# A minibinder for a Labrys DUF930 protein

The starting design was a 91-residue minibinder that laid a four-stranded sheet against the helices, strands and loops of its target, a DUF930 domain-containing protein from Labrys.

Target: MKSTLLSIALIALALTPALARQNSKSSRTEAGLAKLAPADRFQQACDIELMERLRHESRPYKPDSVIAYALGDPHVSGDTLEGDGGAFRSGGIWYQYSFTCEATPDRMKVISLEYRVGEAVPRDQWDSHGLSIH

Starting design: MLEEAKEFAKKLKKELPDDVEVFARVKKDEDGNEYVLIKITNVDEDEVEDVEKAFMKLLNEFGFRLKGEATMVYYIPEKDEYNLVFEVEVE

A model of the two together, with the target as the first chain:
């Protein structure tokens, strides 16, 4: 009887440190966003949300870089940031994207993100847009 | 400013692991003053401190300085990786 109780306790202890580590990493992101100027904070918050959304598409991407200005500058109107010149890298390929992102007035949280993945950026255009191979 | 930013990014990239990427872009603040946004991607957790040190060393060598306190490190849970973002004033 006592052996069974010890087994349950060991399992519970093994899971607790992993959860605490995850929360501390999320806290670091929030602290980092707060240090940026509001315009750059807005863009980075939207970029983070885009990376999350791209991973959860029905044919998911594995984005490792998001550059929202690669093919053209985004612009702000009120609490909305929008652009049609973004590029993200997944599997060694840069893809175009457009987006409309709404955030809270303090630019700390994304309220909504709409986006559309376009064509792969032709390889002969990467250098002119500052898009790296590696 | 743009040429200096490109030179900085190129030198910084050489100091970092091959899969870490460095992007530089010239921006304007609300007063119309130019500054450089540096974004560093694909940084593993155990590399963050070394990347920050390499960035700051090179910043000082170029005579640049941070715009305010703008050092941002954020975690990407799905990749267990970090991005670093710096707002930089160029002389």
């Amino acid at each position: 009887m006592k052996s069974t109780l010890l087994s349950i306790a060991l399992i519970a202890l093994a899971l607790t440190p992993a959860l605490a580590r995850q929360n501390s990493k999320s806290s670091r992101t929030e602290a980092g966003l707060a240090k940026l100027a509001p315009a750059d904070r807005f863009q980075q918050a939207c970029d983070i949300e885009l990376m999350e959304r791209l991973r959860h598409e029905s044919r998911p991407y594995k984005p490792d870089s998001v550059i929202a200005y690669a093919l053209g500058d985004p612009h702000v109107s009120g609490d909305t940031l929008e652009g049609d010149g973004g590029a993200f890298r997944s599997g060694g390929i840069w893809y175009q994207y457009s987006f409309t992102c709404e955030a809270t007035p303090d630019r700390m949280k994304v309220i909504s993100l709409e986006y559309r993945v376009g064509e792969a950026v032709p390889r002969d255009q990467w250098d002119s847009h500052g898009l790296s191979i590696h | 400013m743009l040429e200096e930013a490109k030179e900085f990014a190129k030198k910084l990239k050489k100091e970092l692991p091959d899969d870490v990427e460095v992007f530089a872009r010239v921006k304007k603040d609300e007063d119309g003053n130019e500054y450089v946004l540096i974004k560093i991607t694909n940084v593993d957790e155990d590399e963050v401190e070394d990347v920050e040190k390499a960035f700051m060393k090179l910043l000082n060598e170029f005579g640049f300085r941070l715009k305010g306190e703008a050092t941002m490190v954020y975690y990407i849970p799905e990749k267990d990786e970090y991005n670093l973002v710096f707002e930089v004033e160029v002389e």

Binder strands 1 and 2 met the target around Asp40, Ile67 and Trp94, while strands 3 and 4 lay mainly against its helices. All structures here were predicted, and every binding outcome was computed from them rather than measured. Changes always refer to the binder.

## 1. Y75A and I76D

In binder strand 3, Tyr75 rested on target Lys25 and made a backbone hydrogen bond to Thr29, while Ile76 touched Met51. The mutant's predicted affinity rose far above the starting design's, and both changes were kept. Ala75 only grazed Thr29, and Asp76 formed a salt bridge with target Arg55. Shedding the ring may have let the strand settle, though neither change was tested alone.

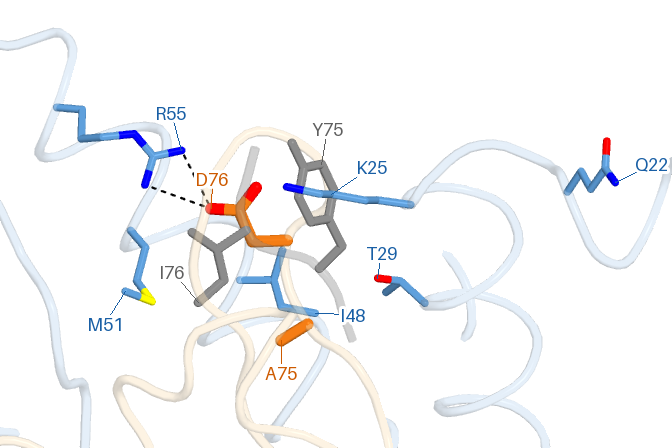
Y75A and I76D near target Lys25, Thr29, Met51 and Arg55, with old side chains gray, new ones orange and target residues blue. Only one of the repeated predictions is pictured each time, with dashes for its possible hydrogen bonds; only those that persist from model to model count as bonds in the text.

## 2. R25Q, T71S and P77I

Binder Arg25, in strand 1, touched target Tyr69 and paired with Asp73; Thr71 in strand 3 grazed Lys35, and loop residue Pro77 grazed Lys25. With these changes installed, the design was predicted to be a superior binder and became the best design so far. Gln25 hydrogen-bonded to target Gln43, Ser71 to the Gly32 backbone, and the Ile77 backbone to Lys25. Any of these bonds could have helped.

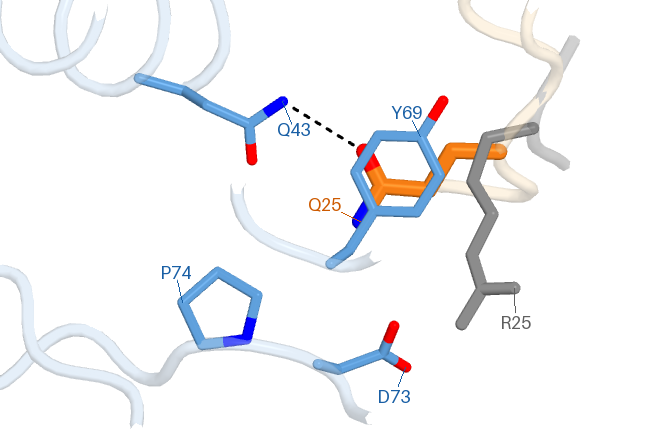
R25Q near target Gln43, Tyr69 and Asp73.

## 3. I77Y, E81K and E87H

Binder Ile77 contacted target Lys25. In strand 4, Glu81 brushed Asp64, while Glu87 touched Leu36 and Asp40 and hydrogen-bonded to the Ala37 backbone. Against the best design so far, the modelled hold was looser. Tyr77 kept its contacts and Lys81 had no steady partner. His87 bonded to target Asp40 but lost Leu36 and Ala37, which may have outweighed removing a like-charge pair.

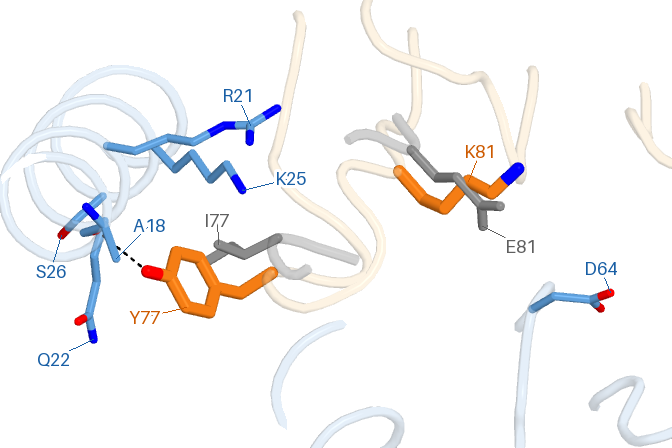
I77Y and E81K near target Lys25 and Asp64.

## 4. Q25I, K39S and N42K

Binder Gln25 bonded to target Gln43, and loop residue Asn42 touched Asp64. Lys39, in strand 2, formed a salt bridge with Asp47 and hydrogen bonds to Gln44 and the Val66 backbone. Together, the changes appeared to strongly disfavor predicted binding. Ile25 lost Gln43, Lys42 still touched Asp64, and Ser39 bonded only to target Tyr69. Serine was probably too short to replace lysine's network.

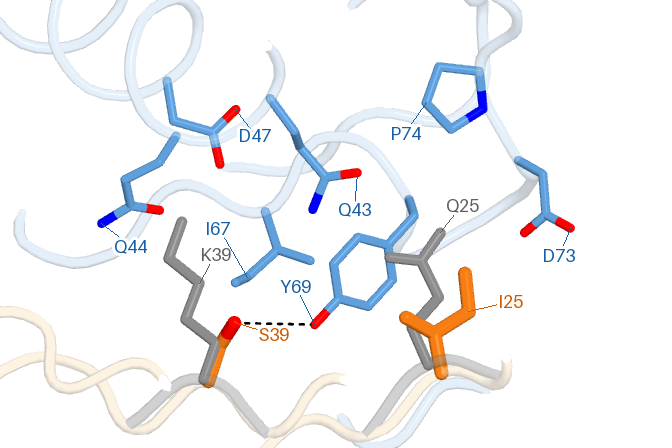
K39S and Q25I near target Gln43, Gln44, Asp47 and Tyr69.

## 5. T41S and N42Y

Binder Thr41, in strand 2, both touched and hydrogen-bonded to target Ser65, with Asn42 against Asp64. The pair sharply reduced computed binding. Ser41 kept the bond but lost the packing, and Tyr42 still met Asp64. These small differences hardly explained so large a drop.

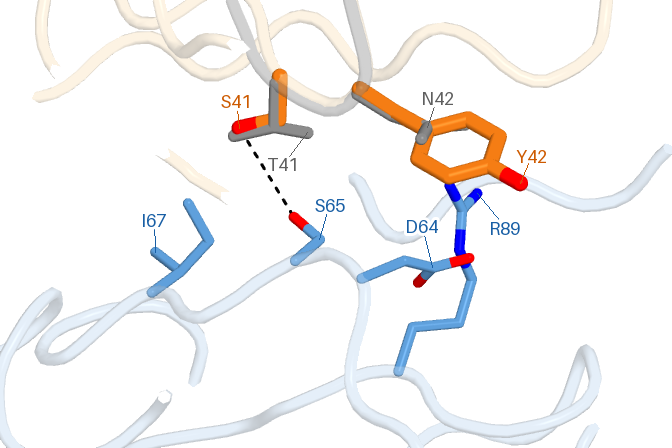
T41S and N42Y near target Asp64 and Ser65.

## 6. K13N and K27Q

Binder Lys13, in helix 1, grazed target Ser132, and Lys27 in strand 1 paired with Asp40. Predicted affinity stayed level with the best design so far, which was retained, as in every tie. Asn13 remained peripheral and Gln27 hydrogen-bonded to Asp40, suggesting that a neutral donor sufficed.

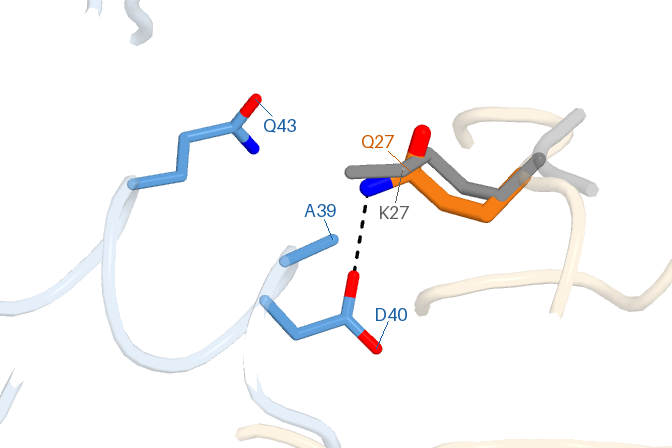
K27Q near target Asp40 and Gln43.

## 7. V73L and Y74F

In strand 3, binder Val73 sat among target Thr29, Gly32, Leu33 and Ile48. Tyr74 lay on Lys25 and Arg28, bonding to Arg28 and, through its backbone, to Thr29. The mutant was modelled as an equivalent binder. Leu73 traded Thr29 for Gln44, and Phe74 lost only the Arg28 bond, so the hydroxyl seemed dispensable.

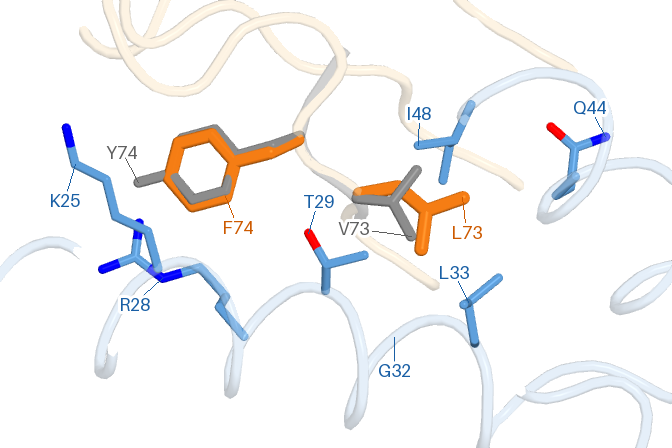
V73L and Y74F near target Arg28, Thr29, Leu33 and Ile48.

## 8. D18N and Y74E

Binder loop residue Asp18 touched target His134, and the Tyr74 ring lay on Lys25 and Arg28. The predicted hold was neither firmer nor looser. Asn18 kept His134, while Glu74 left Arg28 but retained the backbone bond to Thr29 and added another. The ring itself seemed optional.

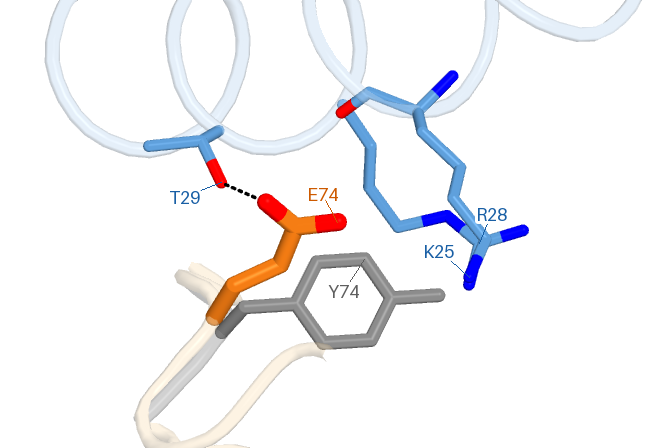
Y74E near target Lys25, Arg28 and Thr29.

## 9. S71Y and M72N

Binder Ser71 bonded to the target's Gly32 backbone and touched Leu36; Met72 only skirted Arg28 and Gly32. The changes appeared binding-neutral in the prediction. Asn72 stayed marginal, and Tyr71 rested on Lys35 and Leu36, perhaps offsetting the lost bond.

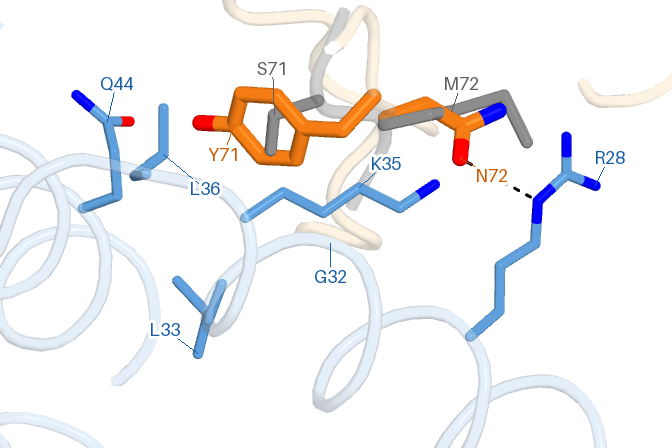
S71Y and M72N near target Gly32, Lys35 and Leu36.

## 10. F23N, A70S and A75G

Binder Phe23, in strand 1, nestled against target Ile67, Trp94 and Leu131. Loop residue Ala70 grazed Lys35, while Ala75 touched Met51 and made a backbone bond to Arg55. The changes left computed binding about as it was. Ser70 stayed peripheral and Gly75 kept only the bond. Asn23 touched Ile67 and Tyr69 and bonded to the Gly130 backbone, possibly compensating for the ring.

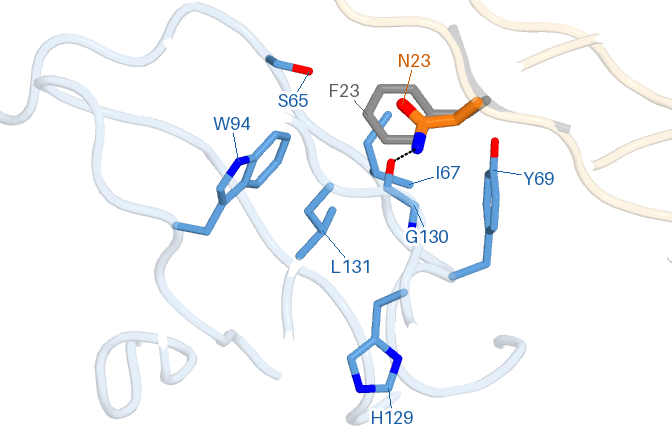
F23N near target Ile67, Tyr69, Trp94 and Gly130.

## 11. Y74K and D76A

Binder Tyr74 contacted target Lys25, Arg28 and Thr29, and Asp76 lay against Arg55. Predicted affinity stayed level. Lys74 kept the backbone bond to Thr29, while Ala76 moved onto Met51 and Glu52. Position 74 had now accepted either charge, suggesting that its backbone mattered most, and the acid at 76 seemed inessential.

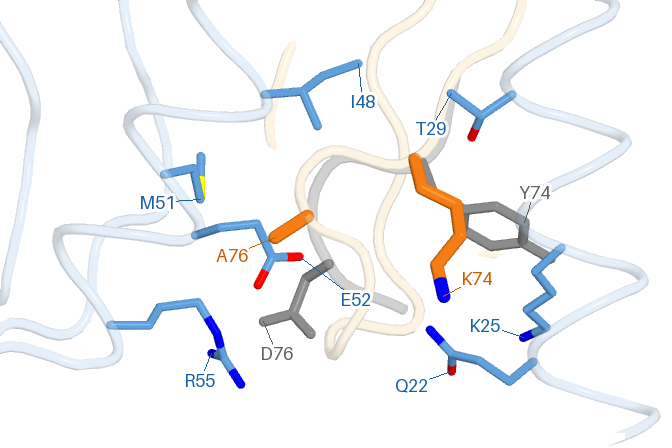
Y74K and D76A near target Thr29, Met51, Glu52 and Arg55.

## 12. A24K, S71F and E87M

Binder Ala24, in strand 1, grazed target Tyr69, Ser71 bonded to Gly32, and Glu87 held Leu36 and Ala37. The mutant was predicted to be a far inferior binder. Lys24 stayed marginal, Phe71 spread from Gly32 to Gln44, and Met87 made only glancing contacts. Since tyrosine had been tolerated at 71, losing Glu87 was a plausible cause.

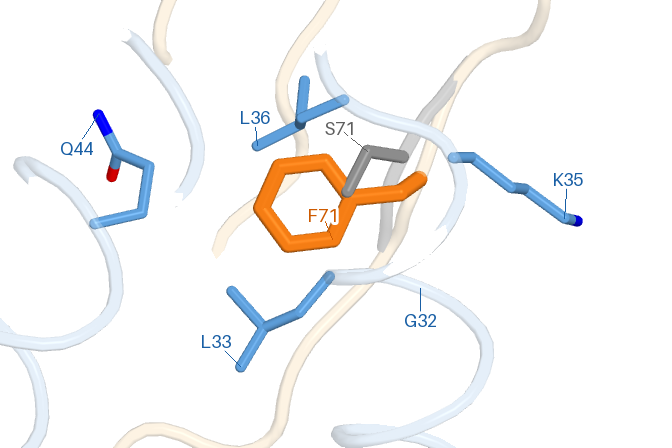
S71F near target Gly32, Leu33, Leu36 and Gln44.

## 13. F23E, Q25R and I77G

Binder Phe23 touched target Ile67, Trp94 and Leu131, Gln25 bonded to Gln43, and Ile77 held Lys25. The modelled hold was much looser. Glu23 lost Trp94 and Leu131, Arg25 traded Gln43 for Asp73, and Gly77 all but left Lys25. Unlike asparagine, glutamate brought a charge to a hydrophobic patch, though all three changes may have contributed.

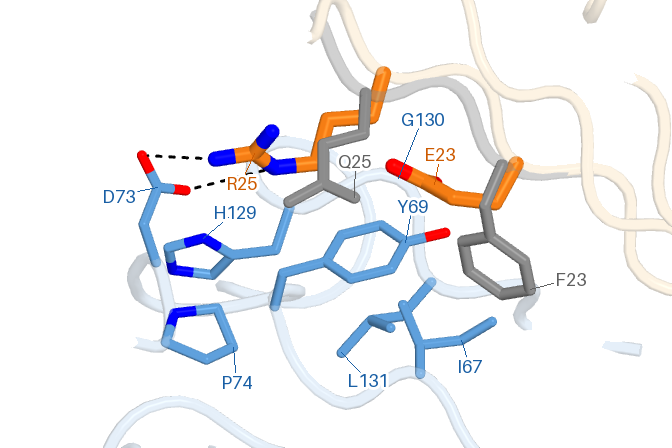
F23E and Q25R near target Ile67, Tyr69, Asp73 and Leu131.

## 14. E21Y and Y74E

Binder Glu21, in strand 1, paired with target Arg89, bonded to Ser132 and touched Trp94; Tyr74 lay on Lys25 and Arg28. The combination appeared neutral for predicted binding. Glu74 again kept Thr29. Tyr21 bonded to Arg89 and rested on it and Trp94, apparently making up for the salt bridge.

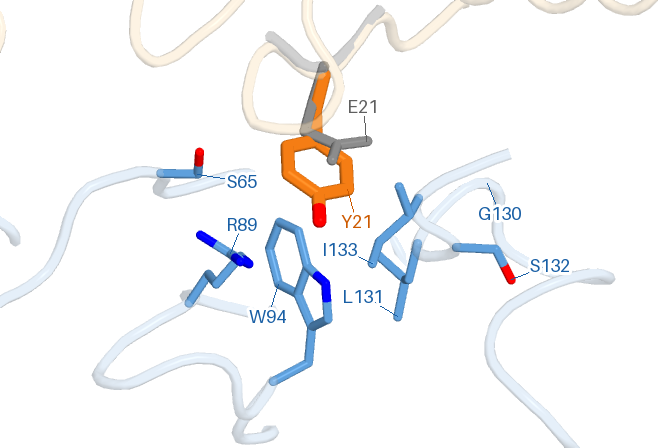
E21Y near target Arg89, Trp94 and Ser132.

## 15. K13R, D18Q and S71N

Binder Lys13 grazed target Ser132, Asp18 touched His134, and Ser71 bonded to Gly32. Computed binding was essentially unchanged. Arg13 reached Ser132 and His134, Gln18 kept His134, and Asn71 lay on Lys35 and Leu36. The Gly32 bond again seemed replaceable.

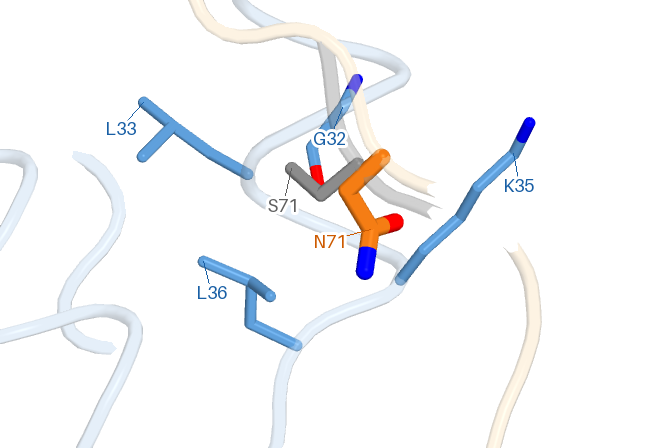
S71N near target Gly32, Lys35 and Leu36.

## 16. D18E, A24D and E87N

Binder Asp18 touched target His134, Ala24 grazed Tyr69, and Glu87 contacted Leu36, Ala37 and Asp40. Predicted affinity sank far below the best design so far. Glu18 gained a bond to His134 and Asp24 stayed marginal, but Asn87 merely brushed Asp40. Losing Leu36 and Ala37 again looked costly, though a charge at 24 could also have hurt.

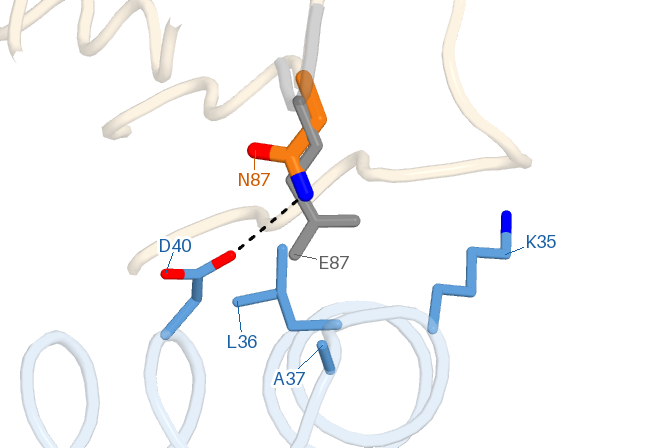
E87N near target Leu36, Ala37 and Asp40.

## 17. A24M, K39R and V85K

Binder Ala24 grazed target Tyr69, Lys39 linked Gln44, Asp47 and Val66, and Val85 in strand 4 rested on Leu36 and Gln44. The mutant was modelled as a far inferior binder. Its placement was too uncertain to assign contacts. Arginine may have fitted lysine's site poorly, or Lys85 may have buried a charge.

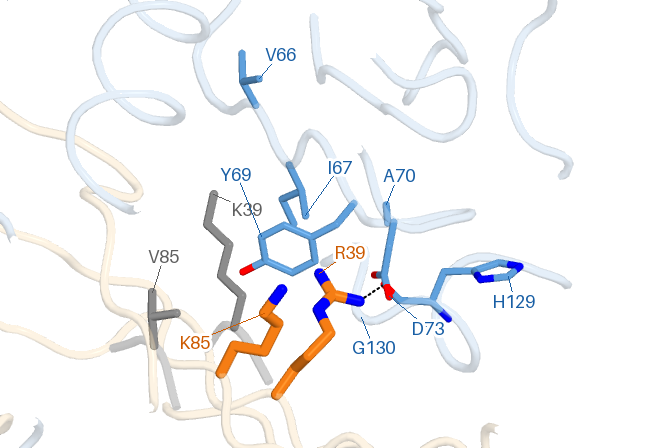
K39R and V85K, shown with target Val66, Ile67 and Tyr69.

## 18. E21Y and M72Y

Binder Glu21 contacted target Arg89, Trp94 and Ser132, while Met72 skirted Arg28 and Gly32. The predicted hold was about equally firm. Tyr21 again bonded to Arg89, and Tyr72 found only glancing contacts, suggesting that position 72 contributed little.

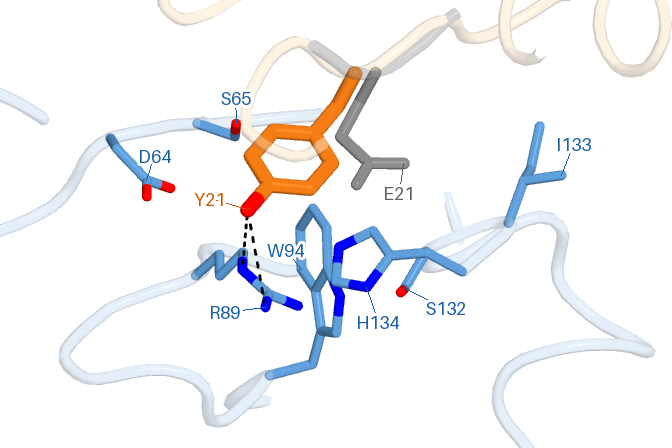
E21Y near target Arg89, Trp94 and Ser132.

## 19. E21M and A24Q

Binder Glu21 formed its salt bridge with target Arg89, and Ala24 grazed Tyr69. Together, the changes appeared to favor predicted binding, and both were kept. Met21 lay against Arg89, Trp94 and Leu131, Gln24 stayed marginal, and binder Lys13 and Asp18 gained target Ile133. Flexible methionine may have fitted this patch better than glutamate or tyrosine, though it was not tested alone.

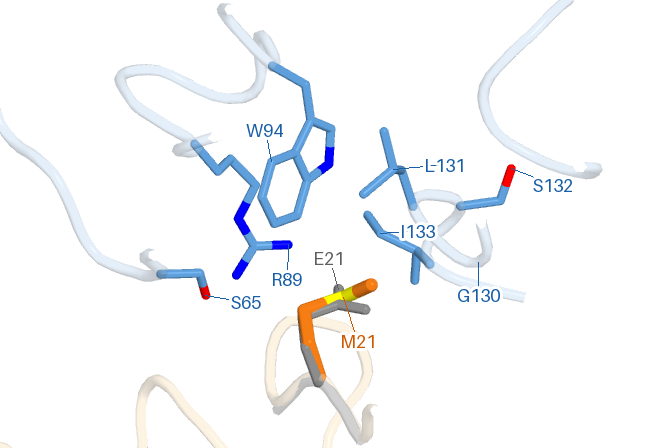
E21M near target Arg89, Trp94, Leu131 and Ile133.

## The best design

Mutant 19 was the best overall, carrying E21M, A24Q, R25Q, T71S, Y75A, I76D and P77I. Its interface was predicted with confidence, and its computed binding far exceeded the starting design's.

Final design: MLEEAKEFAKKLKKELPDDVMVFQQVKKDEDGNEYVLIKITNVDEDEVEDVEKAFMKLLNEFGFRLKGEASMVYADIEKDEYNLVFEVEVE

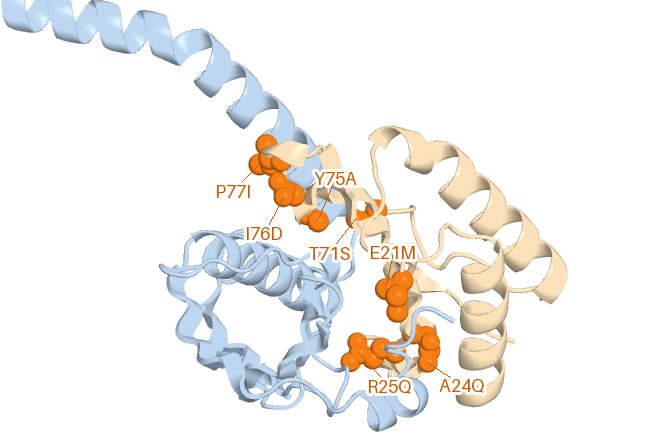
The final complex, with the target pale blue, the binder pale orange and side chains that differ from the start as orange spheres.

## What the target wants

The predictions favored keeping binder Lys39, which reached target Gln44, Asp47 and Val66, and Glu87, which held Leu36 and Ala37 despite the nearby Asp40. Every mutant that replaced either fared worse, although always with other changes present. The same held for Gln25 against target Gln43, the Thr41 and Asn42 pair against Ser65 and Asp64, and Ile77 against Lys25.

Around target Ile67, Trp94 and Leu131, the models favored methionine at binder position 21 and an uncharged residue at 23. Against the target's helices, they favored an aliphatic residue at 73 and a small one at 75, with backbone hydrogen bonds from 74, 75 and 77. Position 27 suited a hydrogen-bond donor for target Asp40, while 13, 18, 72 and 74 tolerated varied side chains.

The predictions argued against shortening Lys39 or swapping Glu87 merely to remove a like-charge pair. More tentatively, they disfavored a charge at 23, 24 or 85 and glycine at 77.